# Fitting an antibody to the loops of a fungal glucosidase

How do you hold a protein surface where charged side chains, proline rings and exposed backbone lie side by side? A buried charge needs a partner, a ring needs something nonpolar against it, and every hydrogen bond has to compete with water. That was the problem posed by our target, a fungal mannosyl-oligosaccharide glucosidase, or possibly just one domain of it.

The binder was an antibody Fv, with chains VH and VL, and I will number residues sequentially along each chain. All the structures were computer models, and the effects on binding were predicted from them, not measured.

The target sequence: MLSLLPPDSPHLGAILDLVRDPEHLWSPYGLRSLSASHPEYGQGENYWKGPIWVQMNYLVLGALHKKYAKEAGPYQEKAQQIYTELRKNVVDNVFKEYERTGYVWEQYDPNNGEGRRSHPFTGWTSLVTLIISEKY

The starting antibody: VH: QVQLQQPGAELVKPGASVKLSCKASGYTFTDYFMHWVKQRPGRGLEWIGRIYPEYGNAKYNEKFKSKATLTVDKPSSTAYMQLSSLTSEDSAVYYCARRDGSSFGALAYWGQGTTVTVSS VL: QAVVTQESALTTSPGETVTLTCRSSTGAVTTNNFANWVQEKPDHLFTGLIGGTSNRLPGVPARFSGSLIGNKAALTITGAQTEDEAIYFCALLIGLIRVFGGGTKLTVL

Structure prediction before any mutation:
Amino acid sequence: MLSLLPPDSPHLGAILDLVRDPEHLWSPYGLRSLSASHPEYGQGENYWKGPIWVQMNYLVLGALHKKYAKEAGPYQEKAQQIYTELRKNVVDNVFKEYERTGYVWEQYDPNNGEGRRSHPFTGWTSLVTLIISEKY
Amino acid sequence: QVQLQQPGAELVKPGASVKLSCKASGYTFTDYFMHWVKQRPGRGLEWIGRIYPEYGNAKYNEKFKSKATLTVDKPSSTAYMQLSSLTSEDSAVYYCARRDGSSFGALAYWGQGTTVTVSS
Amino acid sequence: QAVVTQESALTTSPGETVTLTCRSSTGAVTTNNFANWVQEKPDHLFTGLIGGTSNRLPGVPARFSGSLIGNKAALTITGAQTEDEAIYFCALLIGLIRVFGGGTKLTVL
């Protein structure tokens, strides 16, 4: 979805603002799976209502790096800044939790970065190696 | 022209409750977080919490979670903070402040504050 | 709990550059703390200046700038003016709450 917008779309500007907003999607540990302003945030089982999923962050990072930070447009510089900070936050937190626990995790808590659910996890979180190797 | 209008003063008795108002104008009320801040001389500023008026959901500083309740009335573009079980420690100036519309998190526009005095 | 520390008072003169700082008890200040700066003038007149560490709010004079310096957030006034005499508060987002510093009283002679 994000990669489908033209670089000059005002919808891109609005989405980037939600991504960078700590009251919505932004955490020091990666992007939340649901906006922190949403009434369902963190409710019930809380499997998809706030926790950080590396595969979602990988897709967002890819769209920023490969398209919006490279293509000319009013949001090019903002996309590059968001990319740089988001990549650092995701990689640093996965590494921190690996050093603390000895594992990579299925998901991470947006409030403190701690690994949650399945461990050791060999699925989507292994995408962190691709996030690291796409550094520029 | 963003304006946040608050009453100037409230005099209340210990043990009572008070409901402070913050009437917003000059912008779309439901689009922006509203924050509440406490100021006492010598104690600086303390963040109480914030509410998202579109959904009415609030987040609180844990220190104030049992003291303050944040609500909104969308038709009147008014935010409210109720303070319960008042003591002398609750005597302060209370501000509403609207968050900036960007992702920067700044408290851009402030009310003039309501001075709450808890008399013994 | 987290404590945010600012200089209690600073004095400058018109035309001089002055830097106010904002330190966290929990560690180095980063862009994840979303440092925000507010000006208080007499009669409880609060105005936002800077958000997200370095982003000047609309209508704020260009002489105000925000940055990170030496593990602290900083507000720099380049070419201070007499109307800049005020109390300046910083706030940091720590553990999903905003923590205010004690404020810096800036005097411009």
């Amino acid at each position: 979805m994000l990669s489908l917008l033209p670089p000059d779309s005002p919808h891109l500007g609005a989405i980037l603002d939600l991504v960078r907003d700590p009251e919505h999607l932004w955490s020091p540990y990666g992007l939340r799976s649901l906006s922190a302003s949403h009434p369902e945030y963190g409710q019930g089982e809380n499997y998809w209502k706030g926790p950080i999923w590396v595969q979602m962050n990988y897709l967002v990072l890819g769209a920023l790096h490969k398209k919006y930070a490279k293509e000319a447009g009013p949001y090019q510089e903002k996309a590059q800044q968001i990319y740089t900070e988001l990549r650092k936050n995701v990689v640093d937190n996965v590494f921190k939790e690996y050093e603390r626990t000895g594992y990579v995790w299925e998901q991470y808590d947006p409030n403190n970065g701690e690994g949650r659910r399945s461990h050791p996890f060999t699925g989507w979180t292994s995408l962190v190696t691709l996030i690291i190797s796409e550094k520029y | 022209q963003v304006q946040l209008q608050q009453p100037g003063a409230e005099l209340v008795k210990p043990g009572a409750s008070v409901k402070l108002s913050c009437k917003a104008s000059g912008y779309t009320f439901t689009d922006y977080f509203m924050h509440w801040v406490k100021q006492r001389p010598g104690r600086g500023l303390e963040w109480i919490g914030r509410i998202y008026p579109e959904y009415g959901n609030a987040k609180y500083n844990e220190k104030f979670k049992s003291k303050a309740t944040l609500t909104v009335d969308k038709p009147s573009s008014t935010a409210y903070m109720q303070l319960s079980s008042l003591t002398s420690e609750d005597s302060a100036v209370y501000y509403c402040a609207r968050r900036d519309g960007s992702s920067f998190g700044a408290l851009a526009y402030w009310g003039q504050g309501t001075t709450v005095t808890v008399s013994s | 709990q987290a404590v945010v520390t600012q200089e209690s008072a600073l004095t400058t003169s018109p035309g001089e550059t002055v830097t106010l700082t904002c330190r966290s008890s929990t560690g180095a200040v980063t862009t994840n703390n979303f440092a925000n700066w507010v000006q208080e003038k007499p009669d409880h007149l609060f105005t936002g200046l800077i958000g997200g560490t370095s982003n000047r709010l609309p209508g704020v004079p260009a002489r105000f700038s925000g940055s990170l310096i030496g593990n602290k957030a900083a507000l720099t006034i380049t070419g201070a003016q007499t109307e800049d005499e005020a109390i300046y508060f910083c706030a940091l987002l720590i553990g999903l709450i905003r923590v205010f510093g004690g404020g810096t009283k800036l005097t411009v002679l």

In the starting model, VH Arg50 and Arg99 formed salt bridges with the target's Glu23 and Asp21, and VH Phe33 lay against its Glu23, His24 and Ser37. VL reached the target's Pro22, Trp26 and neighboring helices. Each step began from the best design so far and was judged against it.

## VH F104S

Predicted binding of the target improved after F104S, in CDR-H3. Neither phenylalanine nor serine made steady contact, so any explanation has to be indirect. Elsewhere, VH Lys59 gained a salt bridge to the target's Glu23, while VH Tyr52 and Tyr55 eased away from its Ser37 and His38. Perhaps shedding a bulky ring let the loops settle differently. The edit was carried forward.

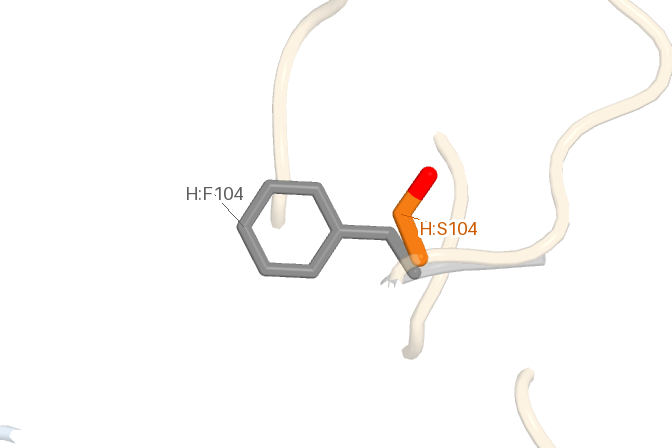
VH F104S, with the old side chain in gray and the new in orange; target residues, blue in these close-ups, are too distant to appear here. Here and below, any dashes link polar atoms that lie close in one sampled model; a bond that most other predictions lack is treated as absent in the text.

## VL R98W

For the R98W variant, the computed affinity declined. This CDR-L3 arginine had no steady partner, whereas tryptophan hydrogen-bonded to the target's Glu23. VH His35 and Arg99 also engaged that glutamate, but VH Lys59 let go of it, and VH Ser103 lost its packing on the target's Asp21. A neutral ring may have been a poor exchange for a positive charge beside an acidic loop. Arginine stayed.

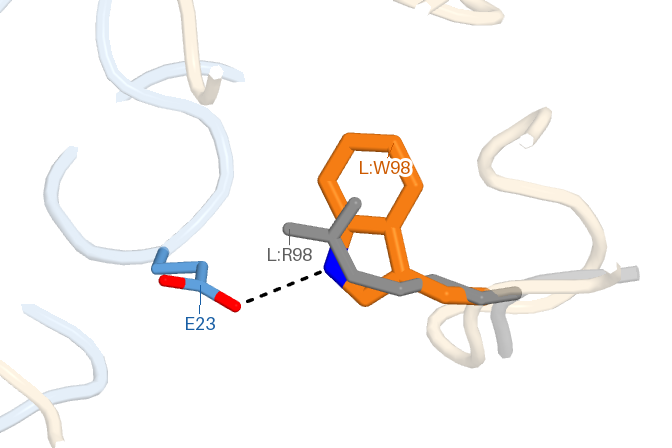
VL R98W beside the target's Glu23.

## VL F34S

According to the prediction, F34S made the binder no better or worse at holding the target. In CDR-L1, phenylalanine had rested against the target's Arg20, Pro22 and Trp26, and serine only grazed the first two. VL Leu96 also shifted from the target's Asn111 to Ala36, and the VH Lys59 salt bridge disappeared. The contacts do not explain why losing the ring cost so little. Phenylalanine was retained.

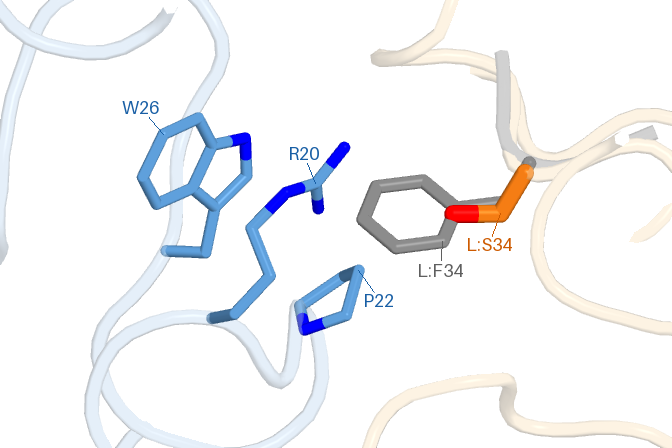
VL F34S with the target's Arg20, Pro22 and Trp26.

## VH N57Y

Next came N57Y, in CDR-H2, and modelled affinity worsened. Asparagine had hydrogen-bonded to the backbone of the target's Ser37, while tyrosine merely leaned on that residue. At the target's Glu23, VL Arg98 took over from VH Lys59. My reading is that exposed backbone suited a short polar side chain, and that packing did not repay the lost bond. The edit was dropped.

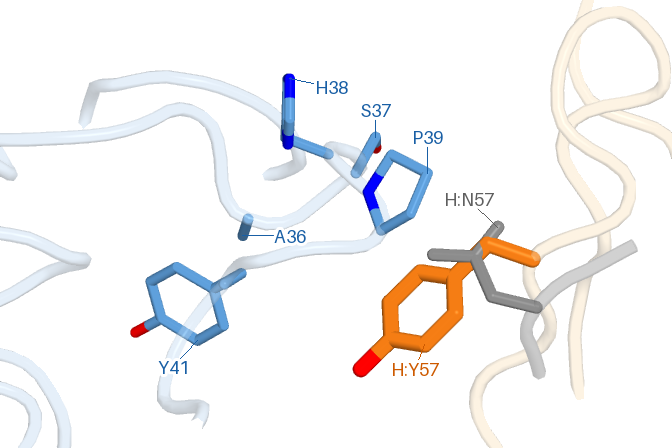
VH N57Y and the target's Ala36, Ser37, His38, Pro39 and Tyr41.

## VH Y55F

After Y55F, also in CDR-H2, predicted binding remained comparable. Both rings sat against the target's Pro39. Aromatic faces pair well with proline, and the tyrosine hydroxyl apparently added little. With nothing gained, tyrosine stayed.

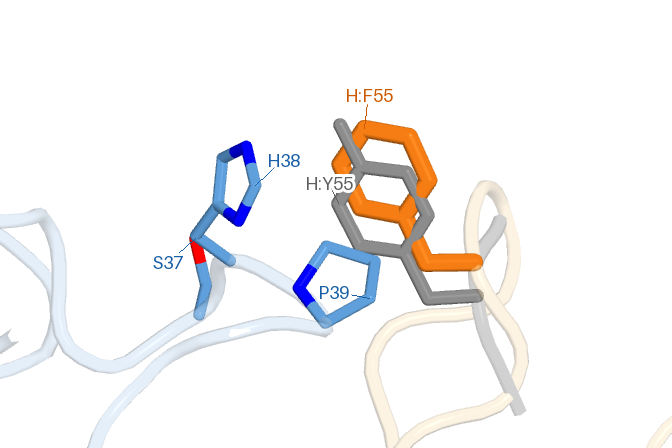
VH Y55F near the target's Ser37, His38 and Pro39.

## VL F34I

With F34I, the expected affinity fell. Isoleucine kept the contact with the target's Pro22 but lost Arg20 and Trp26. Among other shifts, nearby VL Asn32 lost its hydrogen bond to the target's Asn89. Remember that serine was tolerated here, so reduced packing cannot be the whole story. A side chain that branches close to the backbone may have disturbed CDR-L1. The edit was set aside.

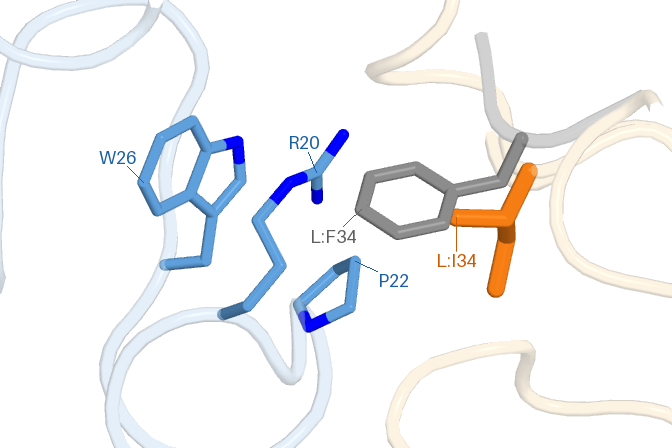
VL F34I facing the target's Arg20, Pro22 and Trp26.

## VH Y52K

The models suggested that Y52K made the binder better at holding the target. This CDR-H2 tyrosine had only brushed the target's Ser37, and lysine found no steady partner. Longer-range attraction to the acidic loop was one possibility, but the contacts leave the gain unexplained. Lys52 joined VH Ser104 in the best design so far.

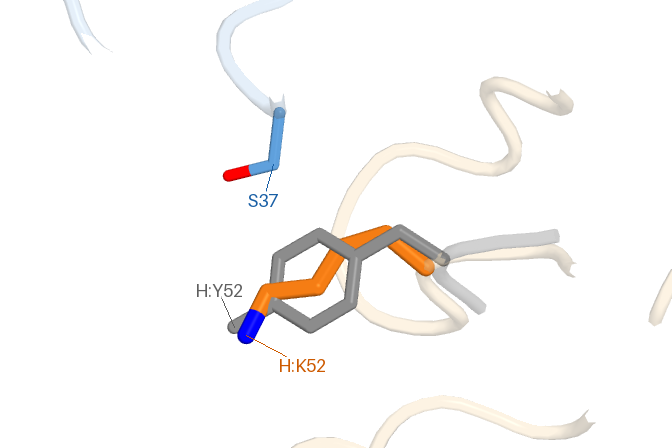
VH Y52K near the target's Ser37.

## VL L93I

With L93I, in CDR-L3, computed affinity was maintained. Either isomer packed against the target's Pro22, suggesting that this nonpolar contact tolerated a change of shape. VH Arg50 lost some packing on the target's Glu23, at no evident cost. Leucine remained in place.

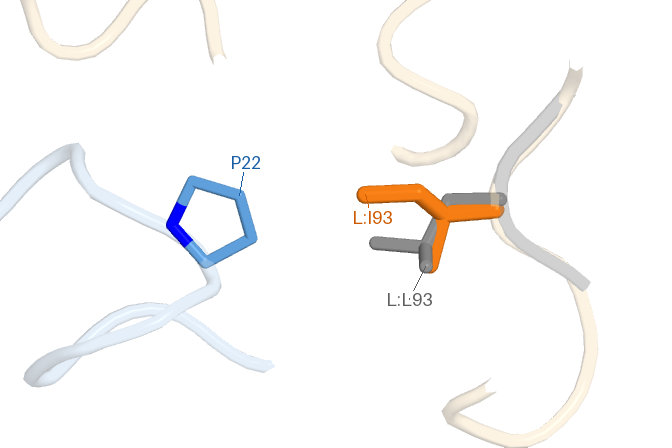
VL L93I against the target's Pro22.

## VH E54K + VL L93I

Predicted binding stayed much the same after E54K + L93I. The isoleucine again met the target's Pro22, and VH position 54, in CDR-H2, made no steady contact with either charge. Since this matched L93I alone, the charge reversal seemed to contribute little. The pair was not adopted.

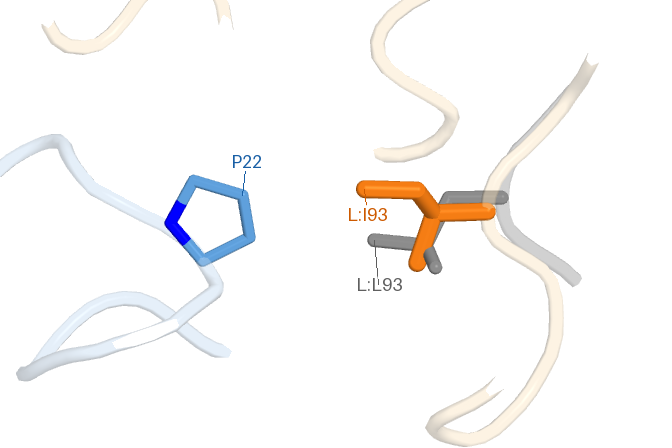
VL L93I, one edit of this pair, with the target's Pro22.

## VL L93I + I94Y

For the L93I + I94Y variant, the modelled affinity improved. VL Ile93 still packed on the target's Pro22, and neither residue at VL position 94 made steady contact. Around them, VH Arg50 traded packing on the target's Glu23 for a hydrogen bond to the backbone of Ala36. VH Arg99 gained a salt bridge to that glutamate, and VL Leu96 moved from the target's Asn111 to Arg32.

Because L93I alone had been neutral, the gain pointed to the tyrosine, by itself or with its neighbor, perhaps through a repositioned CDR-L3. Both edits were carried forward.

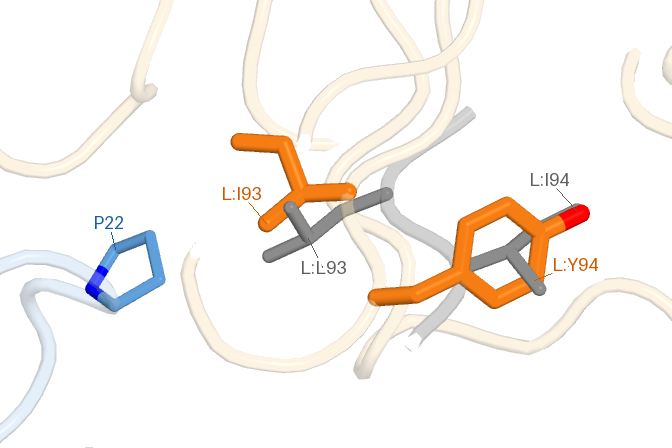
VL L93I + I94Y, with the target's Pro22.

## VL A35P

By the prediction, A35P left the binder's hold on the target about the same. Neither residue at this CDR-L1 position made steady contact, and the backbone apparently accommodated proline. Alanine was kept.

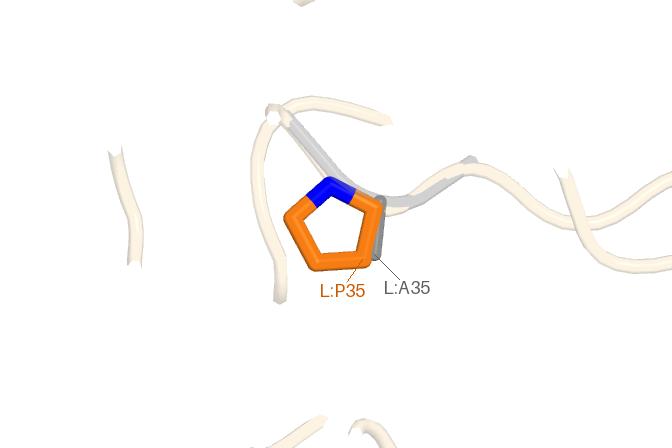
VL A35P, with no target residue close enough to be drawn.

## VL F34P

Then came F34P, and predicted affinity worsened sharply. Proline lost the ring's contacts with the target's Arg20, Pro22 and Trp26, and VL Ile93 came off Pro22 as well. A new backbone hydrogen bond from VL Thr31 to the target's Arg20 did not compensate. Taking serine, isoleucine and proline together, I would infer that this position was more sensitive to backbone restriction than to lost bulk. The edit was discarded.

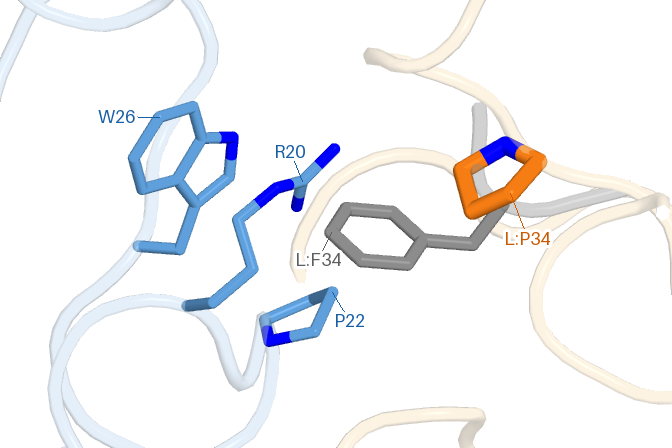
VL F34P opposite the target's Arg20, Pro22 and Trp26.

## VL N32L

Computed binding deteriorated greatly after N32L, in CDR-L1. Asparagine had hydrogen-bonded to the target's Trp26 and Asn89 while packing on Pro28. Leucine kept only the packing, and VL Thr31 lost its hydrogen bond to the target's Glu85. The two side chains are similar in size, so the missing amide was the likely cause. Asparagine stayed.

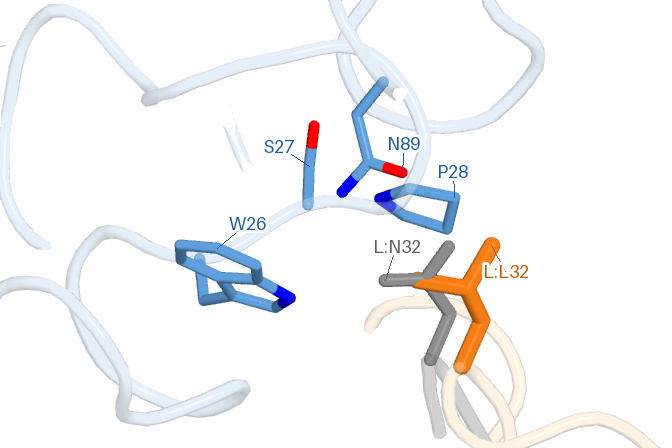
VL N32L among the target's Trp26, Ser27, Pro28 and Asn89.

## VH E54K + VL G95N

For E54K + G95N, the expected affinity held steady. VH position 54 again had no steady partner. In CDR-L3, glycine had barely reached the target's Pro22 and Arg32, whereas asparagine packed on Pro28 and hydrogen-bonded to Arg32 and the backbone of Pro110 and Asn111. Why no gain? The contacts do not say, although displacing water and giving up glycine's flexibility can both carry a price. Neither edit was kept.

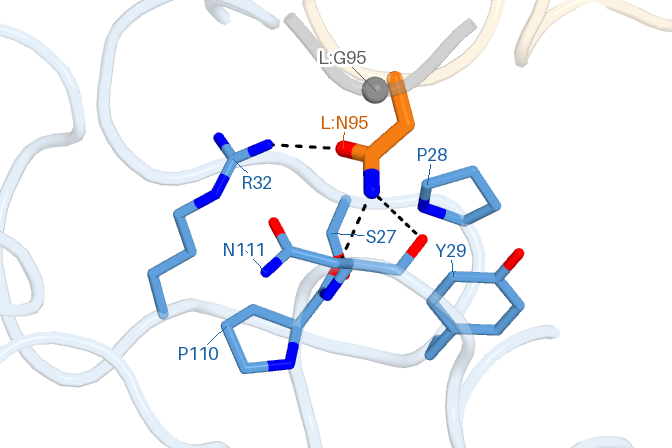
VL G95N with the target's Ser27, Pro28, Tyr29, Arg32, Pro110 and Asn111.

## What this target wants from a binder

The best design overall carried VH F104S + Y52K and VL L93I + I94Y. Its predicted binding was far better than at the start, and its interface was modelled with confidence.

Its sequence: VH: QVQLQQPGAELVKPGASVKLSCKASGYTFTDYFMHWVKQRPGRGLEWIGRIKPEYGNAKYNEKFKSKATLTVDKPSSTAYMQLSSLTSEDSAVYYCARRDGSSSGALAYWGQGTTVTVSS VL: QAVVTQESALTTSPGETVTLTCRSSTGAVTTNNFANWVQEKPDHLFTGLIGGTSNRLPGVPARFSGSLIGNKAALTITGAQTEDEAIYFCALIYGLIRVFGGGTKLTVL

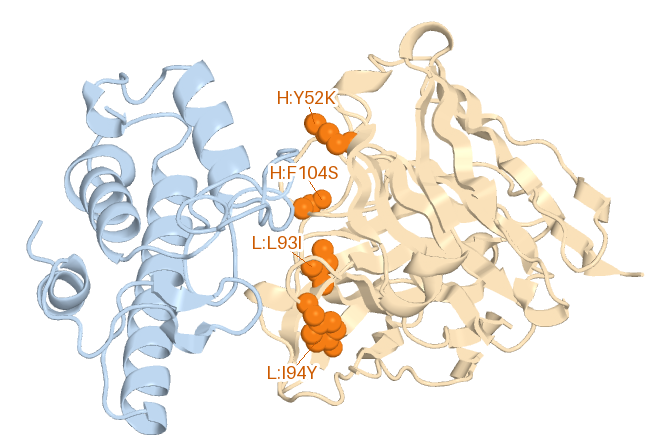
The final complex, with the target in pale blue, the binder in pale orange and the changed side chains as orange spheres.

The predictions favored positive and polar partners for the target's acidic loop. Its Glu23 was held by VH Arg50, Arg99 and His35 and by VL Arg98, with VH Arg99 also reaching Asp21. They favored small amides at VL Asn32, facing the target's Trp26 and Asn89, and at VH Asn57, facing the backbone of its Ser37.

The target's prolines accepted more variety: leucine or isoleucine at VL 93 for Pro22, and tyrosine or phenylalanine at VH 55 for Pro39. VH Phe33 and Ser103 and VL Thr31 and Leu96 also supported the interface, but were never varied.

The models argued against trading those amides for bulky or nonpolar groups, against tryptophan at VL 98, and against isoleucine or especially proline in place of VL Phe34. Extra contacts did not guarantee a predicted gain. Instead, the improvements came with serine at VH 104, lysine at VH 52 and tyrosine at VL 94 beside Ile93, and none of those three touched the target steadily. The predictions thus favored preserving the polar anchors and tuning the residues around them.